Designing a minibinder against the toxin RelE

A glutamate sits on the first strand of our target, with an arginine from a helix close by, so a side chain approaching one charge may also meet its opposite. The target is the addiction module toxin RelE from an Alphaproteobacteria bacterium, possibly just one domain of it, and the binder has 83 residues. Nothing here is measured at the bench: every structure and every effect on binding comes from a model.

Target sequence: MFTVVENPYFIKKASKILTDEQRIELIDFISVNYNRGDTISGSGGVKKLRFAHQTGKGKSGASRVIYLVLDQKGCVHLIDIFEKNTKENLSDADKNAMKKLTEILKK

Starting binder: QALRALSISGPGLAYYATAQINPDRNVIRIRLQPYDPNDPAEIRRIRDGLEAQIRELGSDPRFAAARRELEEARAEADRLLAR

In silico complex, binder last:
Amino acid sequence: MFTVVENPYFIKKASKILTDEQRIELIDFISVNYNRGDTISGSGGVKKLRFAHQTGKGKSGASRVIYLVLDQKGCVHLIDIFEKNTKENLSDADKNAMKKLTEILKK
Amino acid sequence: QALRALSISGPGLAYYATAQINPDRNVIRIRLQPYDPNDPAEIRRIRDGLEAQIRELGSDPRFAAARRELEEARAEADRLLAR
């Protein structure tokens, strides 16, 4: 079981999408299932994973969760979340920002 | 957009880990919070809160990694206050 750390941008985004109970469910799920996500090319190892939930504060019963696994620290950082159907592809600028964030977090 | 904002703030970003223990779920939430590294009063409040959270976690092996994150944050607060 890995320790799950909520990053500031994730906290902001999740407050508009998930209830507090659903955030706890996500934390429990990710703490064990962190290897199930797909790695985002060009991001420095950041992963994406679909999390199915009942409709919370948003309009969708599923979200895409963006996270980084730090194996050597035993931690998973939740970076971003957005509702399914409000999907945007991650831009090259987004991926470069993720790469910079991974450098900070790995220290 | 927010990922780009974090990128702009880059190596100068200052964050610390806090814990929120949910006794009903036996779950700990570790949250990374921003802070002003040039505000000693804020840093002192953060350090005191971290000490309390570290005591609450105790030596529970389920949260050893979380405890380590909080201890690192406390040590950084100590270094900043010593400047």
């Amino acid at each position: 079981m890995f320790t799950v750390v909520e990053n500031p941008y994730f906290i902001k985004k999740a407050s508009k999408i998930l209830t507090d109970e659903q955030r706890i469910e996500l934390i429990d799920f990710i703490s064990v299932n962190y290897n199930r996500g797909d790695t985002i090319s060009g991001s420095g190892g950041v992963k994406k994973l679909r999390f199915a939930h009942q409709t919370g504060k948003g309009k969708s019963g599923a979200s895409r969760v963006i996270y980084l696994v730090l194996d050597q620290k035993g931690c998973v950082h939740l970076i971003d979340i957005f509702e399914k159907n409000t999907k945007e592809n991650l831009s090259d600028a987004d991926k470069n920002a993720m790469k910079k964030l991974t450098e900070i977090l790995k220290k | 957009q927010a990922l780009r904002a974090l990128s702009i703030s880059g190596p100068g970003l200052a964050y610390y880990a806090t814990a929120q223990i949910n006794p009903d779920r036996n779950v700990i939430r570790i949250r990374l919070q921003p802070y002003d590294p040039n505000d000693p009063a804020e840093i002192r409040r953060i350090r005191d809160g971290l000490e309390a959270q570290i005591r609450e976690l105790g030596s529970d092996p389920r949260f050893a990694a979380a405890r380590r994150e909080l201890e690192e944050a406390r040590a950084e607060a100590d270094r900043l206050l010593a400047r």

Each candidate makes one or more replacements in the template, the best binder so far, and is compared with it. The first template is the starting binder, which the model cannot place on the target with confidence.

What is your opinion: does I21F+R31Q+F63L+E69K push the expected affinity up or down?

Prediction: Up, and this candidate becomes the template. A credible complex appears, with binder Q31 lying against target E6, our glutamate, and I11. Binder F21 rests on target M1, which binder L63 only grazes, while binder K69 finds no lasting partner. The replacements arrive together, so we cannot divide the credit from this candidate alone.

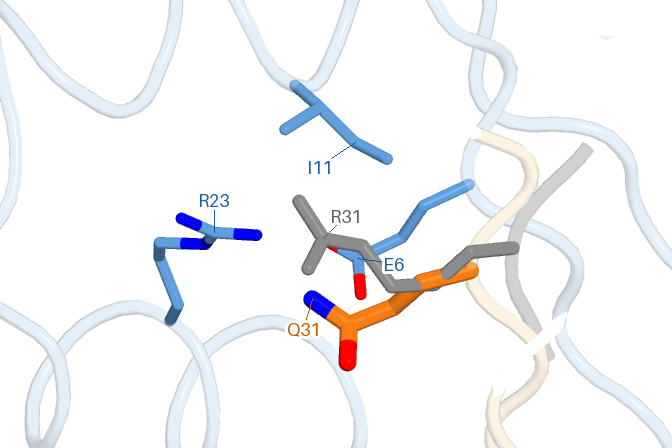
R31Q, with the old side chain in gray, the new one in orange and target E6, I11 and R23 in blue. The close-ups each come from a single predicted structure, whose polar contacts are dashed; some don't hold up in repeat predictions, and the text doesn't count them.

Is A2W+N26L+L32Y favourable or unfavourable for modelled binding?

Prediction: Unfavourable, and the template stays. In the template, binder N26 and L32 make backbone hydrogen bonds to target F2 and E6 respectively, and binder A2 brushes target Y9. The candidate has no reliable placement. Tyrosine may be too bulky where leucine meets target V5 and P8, but either of the other replacements could be responsible.

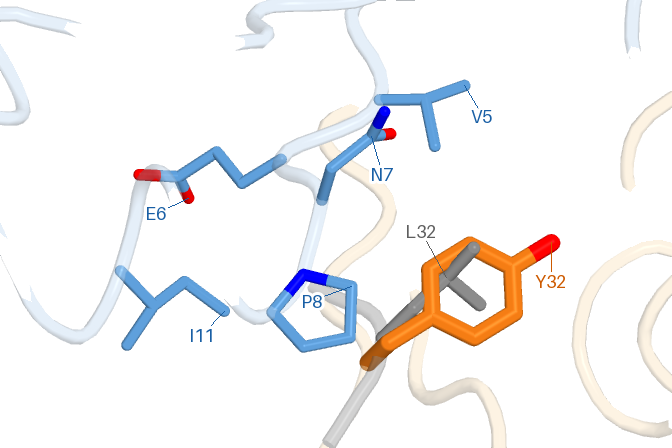
L32Y beside target V5, E6, N7, P8 and I11.

Does A2P+A17P+L50I represent an improvement in computed binding?

Prediction: Yes, a large improvement, and we carry all three replacements forward. Binder position 2 trades a light touch on target Y9 for equally light ones on target A93, D94 and A97. Binder positions 17 and 50 make no steady contact before or after.

The whole binder shifts, however. Its V27 settles against target V4 and I27, while its R25 and N26 stop packing against target D28 and M1. Proline restricts the backbone and might encourage this seating, but no single replacement can claim the gain.

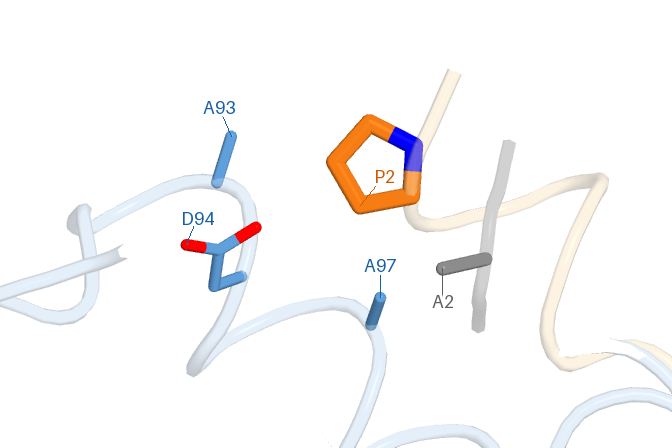
A2P near target A93, D94 and A97, with the old binder laid onto the new pose.

In the model, does Q31R tighten or loosen the complex?

Prediction: It loosens the complex, so we keep glutamine. From the binder's second strand, arginine still lies against target E6 and I11, and even adds a salt bridge to E6, while binder I8 gains contact with target L105. But the new positive charge also sits near target R23. That repulsion plausibly outweighs the salt bridge, whereas neutral glutamine can sit comfortably near both charges.

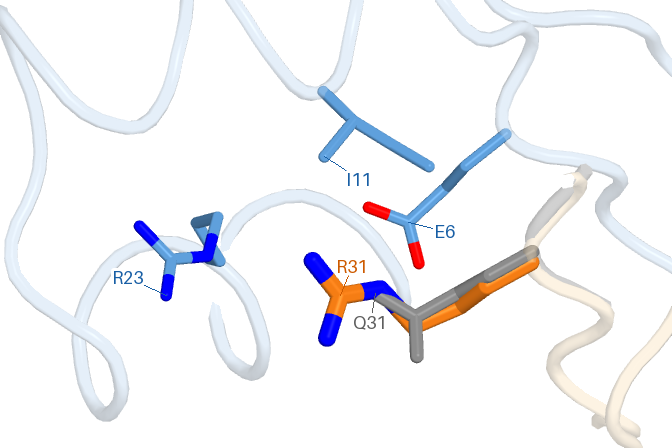
Q31R among target E6, I11 and R23.

Does L32H leave the predicted affinity intact?

Prediction: No, affinity drops sharply, and leucine stays. Binder L32, on the second strand, nestles against target V5, N7 and P8 while its backbone bonds to target E6. With histidine, the model finds no convincing complex. A polar, flat ring is probably a poor substitute for an aliphatic side chain that covers this patch and may shelter the backbone pairing from water.

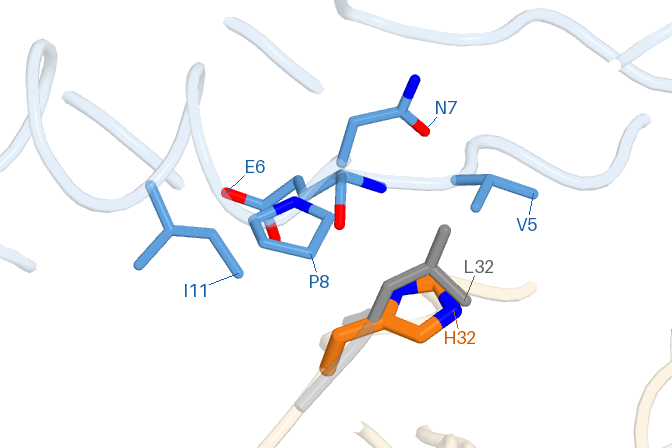
L32H beside target V5, E6, N7, P8 and I11.

In what direction, if any, would L6V+I8V+I28V move modelled binding?

Prediction: Downward, so the template stands. Binder L6, in the first helix, lies against target Y9, I79, A97 and M98, whereas valine there only skims target I104 and L105. Shortening binder I8 loses its contacts with target P8, L101 and I104. Binder V28 keeps the backbone bonds to target F2 and V4 but gives up packing against target T3. Binder R25 gains contact with target D28, apparently too little to repay the lost hydrophobic packing.

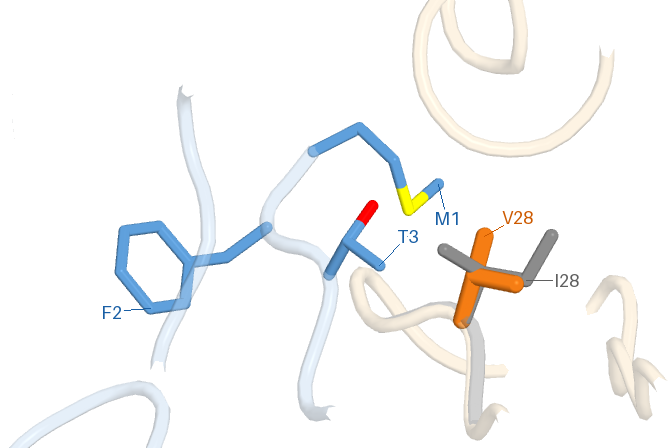
I28V alongside target M1, F2 and T3.

Would you say P2G+A5S+S9T pushes the expected affinity up or down?

Prediction: Neither direction, it seems, and we keep the template. Binder G2 loses proline's faint contacts, binder S5 leans on target Y9 as alanine does, and binder T9 grazes target I104 as serine does. Elsewhere, binder I8 and R25 pick up target L105 and D28. Together these small side chains are tolerated, which suggests that proline at position 2 is not essential.

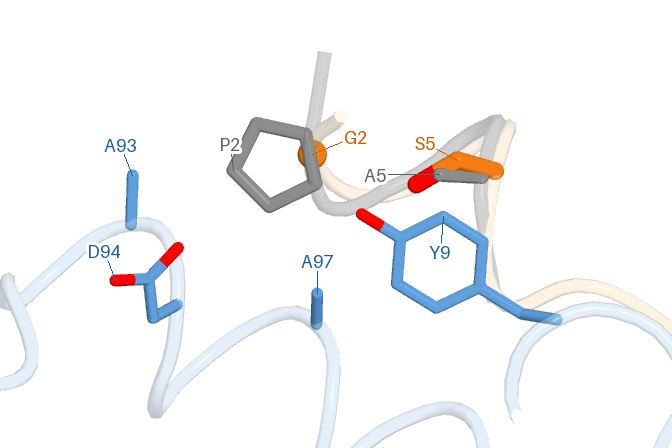
A5S and P2G near target Y9, A93, D94 and A97.

Would you call A5R+L6F+F21V+L32H favourable or unfavourable for computed binding?

Prediction: Strongly unfavourable, and we set it aside. In the template, binder A5 and L6 both meet target Y9, and binder F21 covers target M1. The candidate cannot be placed with confidence. Arginine and phenylalanine might crowd the tyrosine, but L32H is very damaging on its own, so we learn little about its companions.

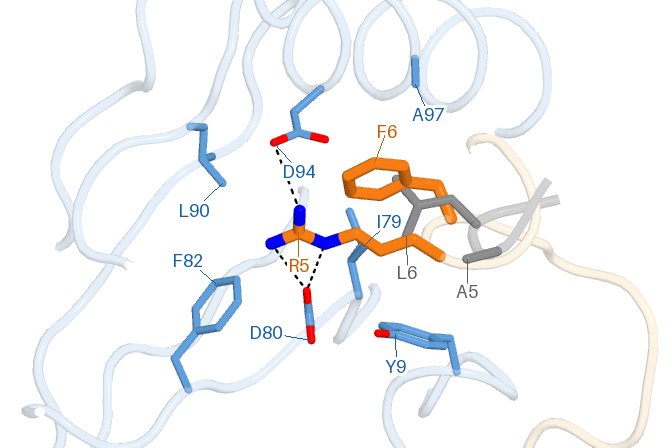
L6F and A5R with nearby target residues, including Y9, I79, D94 and A97.

Does L6A+V27A+Q31N improve predicted binding?

Prediction: No, it is a large regression, and the template stays. Each replacement shortens a contacting side chain: binder L6 in its largely hydrophobic pocket, binder V27 against target V4, I27 and S31, and binder Q31 against target E6 and I11. No dependable arrangement remains. The shorter residues probably fail to reach their partners, although we cannot separate their effects.

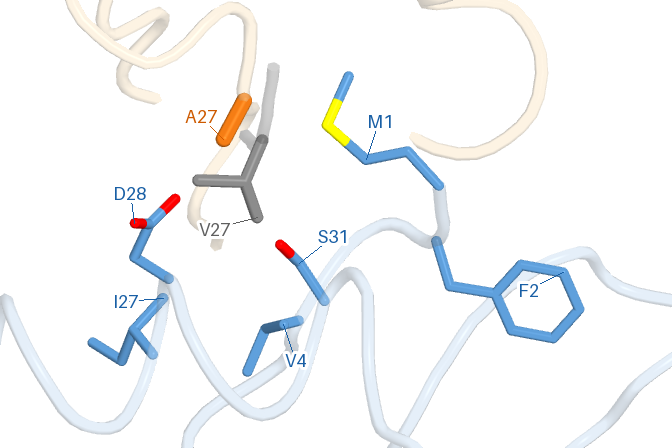
V27A with nearby target residues, including V4, I27 and S31.

Does P2E+S9T+Y15R+L63F tighten or loosen the modelled complex?

Prediction: It loosens the complex greatly, and nothing carries forward. In the template, binder Y15 lies on target P8 and binder L63 on target M1, while binder P2 and S9 make only glancing contact. The candidate has no trustworthy placement. Aromatic rings pack well against proline, so losing the tyrosine is a reasonable suspect, though it is not tested alone.

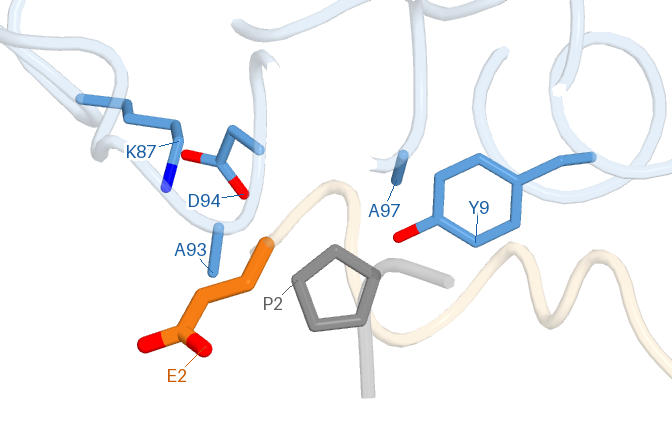
P2E near target Y9, K87, A93, D94 and A97, with the candidate laid onto the template's pose.

Does R29M leave the expected affinity intact?

Prediction: No, affinity drops, so arginine stays. Binder R29, on the second strand, lies against target I27 and forms a salt bridge with target E6, despite the nearby target R23. Methionine keeps the isoleucine contact and removes the repulsion, but loses the glutamate; binder Q1 meanwhile gains target D94. At position 29 the salt bridge seems worth its price, the opposite of what we infer at position 31.

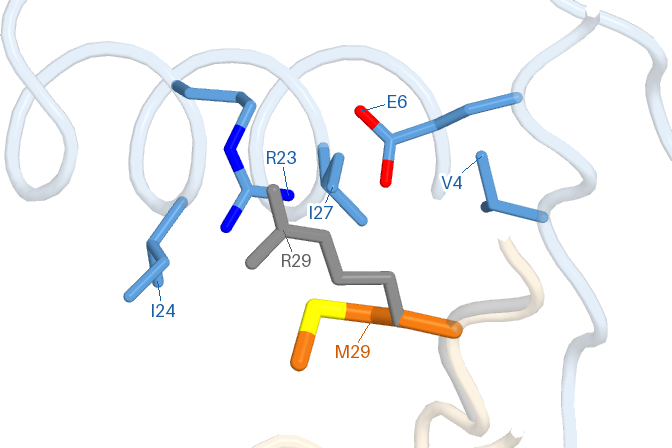
R29M among target V4, E6, R23, I24 and I27.

In what direction, if any, would L6V alone move computed binding?

Prediction: Steeply downward, and we keep leucine. Its contacts with target Y9, I79, A97 and M98 disappear and valine finds no steady partner, although binder R25 gains target D28. Valine is shorter and less suited to a helix, and either property could matter. The loss is larger than with L6V+I8V+I28V, a warning that predicted effects need not add up.

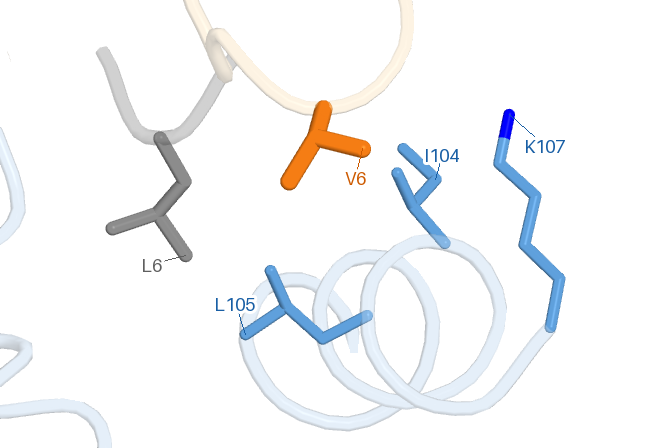
L6V near target I104, L105 and K107, with the old binder laid onto the new pose.

What do you think: does P2Y+Y15R+I28W+R68E push modelled affinity up or down?

Prediction: Far down, and the template holds. Binder I28 pairs its backbone with target F2 and V4, binder R68 hydrogen bonds to the backbone of target K73, and binder Y15 covers target P8. After the replacements, the model cannot settle on a complex. Tryptophan may crowd the paired strands, and glutamate cannot donate arginine's hydrogen bond, but the cause is unresolved.

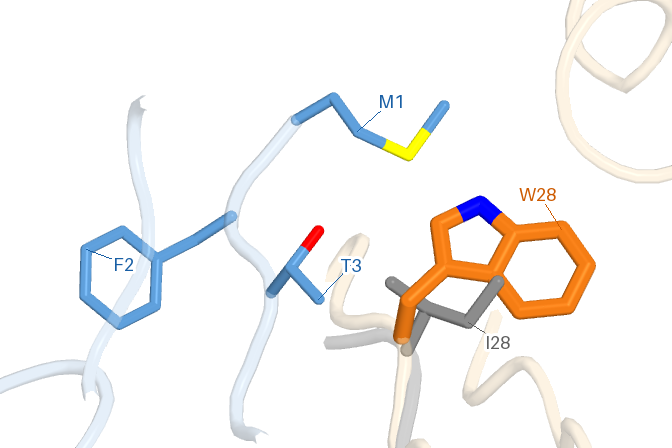
I28W alongside target M1, F2 and T3.

Is R29D favourable or unfavourable for predicted binding?

Prediction: Very unfavourable, so we again keep arginine. Aspartate puts a negative charge where binder R29 pairs with target E6, and no credible complex emerges. Both replacements at this position fit one reading: a positive charge suits the glutamate, a neutral side chain forfeits the attraction, and a short negative one adds repulsion.

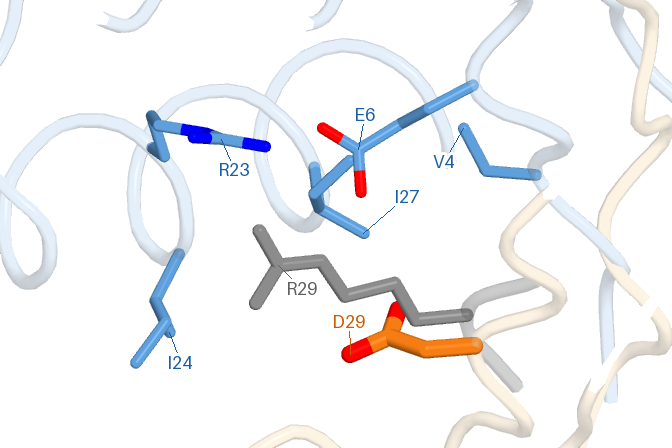
R29D among target V4, E6, R23, I24 and I27, with the candidate laid onto the template's pose.

Does I46V represent an improvement in modelled binding?

Prediction: Yes, an improvement, and this candidate becomes the template. Position 46 lies in the binder's second helix, and neither isoleucine nor valine makes steady contact with the target. The contacts do not explain the gain; an adjustment within the binder's own fold is only a guess.

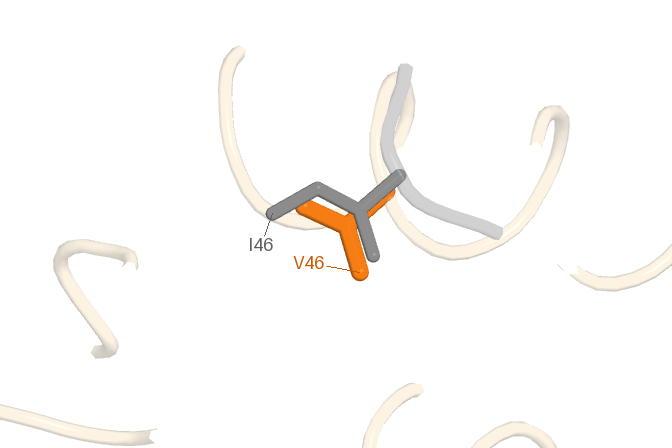
I46V, with no target residue close enough to be drawn.

In the model, does F21R tighten or loosen the complex?

Prediction: Neither; the complex holds about as well, and phenylalanine stays. From a loop, binder F21 rests on target M1, whereas arginine has no lasting partner. Binder R25 gains contact with target D28. Either the ring contributes little or that new contact makes up for it.

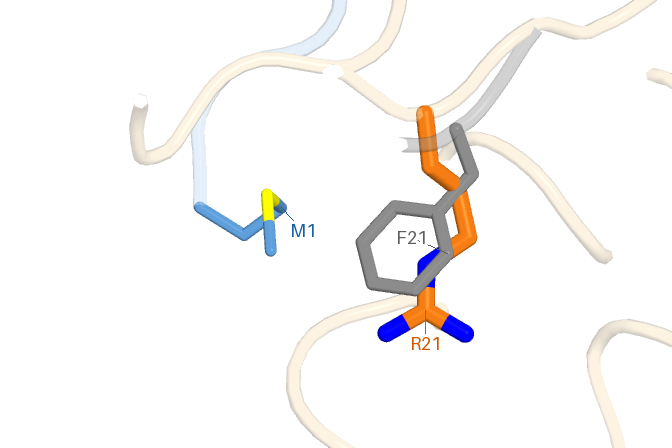
R at binder position 21 in place of F (F21R), beside target M1.

In what direction, if any, would I8V+Q20V+I43V move expected binding?

Prediction: Far downward, and the template is unchanged. Valine again loses the hold of binder I8 on target P8, L101 and I104. Binder L3 also lets go of target K100, and binder L6 of target A97. This points toward position 8, but binder positions 20 and 43, without steady target contact before or after, could still act through the fold.

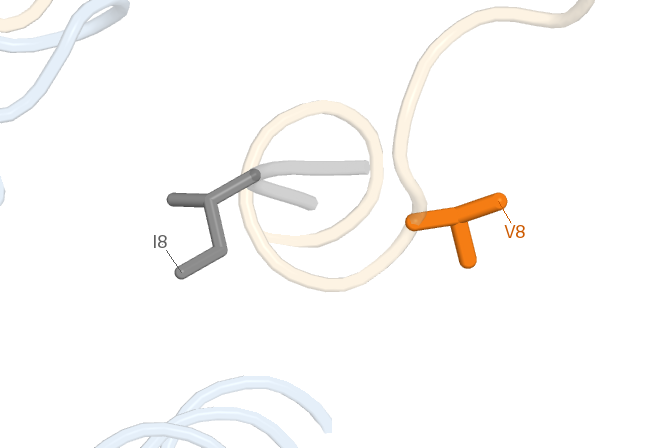
I8V, with the old binder laid onto the new pose and no target residue close enough to be drawn.

The best design overall carries A2P+A17P+I21F+R31Q+I46V+L50I+F63L+E69K. It is predicted to bind far better than the starting binder, and its interface is modelled with confidence.

Final binder: QPLRALSISGPGLAYYPTAQFNPDRNVIRIQLQPYDPNDPAEIRRVRDGIEAQIRELGSDPRLAAARRKLEEARAEADRLLAR

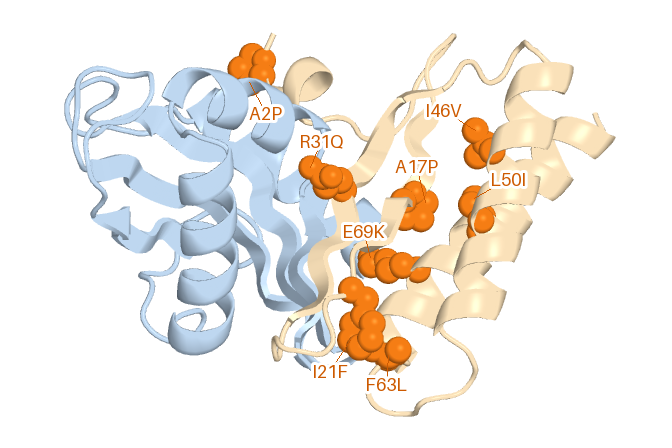
The whole final complex, with the target pale blue, the binder pale orange and side chains that differ from the start as orange spheres.

So what does this target want from a binder? The predictions favour a strand that pairs with the target's first strand, with binder N26, I28, I30 and L32 bonding backbone to backbone along target F2, V4 and E6. Aliphatic side chains suit this stretch, notably binder V27 against target V4 and I27, and binder L32 against target V5 and P8. Near the target's E6 and R23, they favour arginine at binder position 29 and neutral glutamine at 31.

They also favour hydrophobic side chains long enough to reach the target's helices: leucine at binder position 6 and, on less direct evidence, isoleucine at 8. Binder Y15 and R68 add contacts whose individual worth is untested. Binder positions 2, 5, 9 and 21 tolerate some change, and valine is preferred at 46 for reasons the contacts leave open.

In the binder, the predictions argue against valine at 6, methionine or aspartate at 29, arginine at 31 and histidine at 32. More generally, they discourage trimming well-packed hydrophobic side chains, or adding a salt bridge without checking which other charges lie within reach.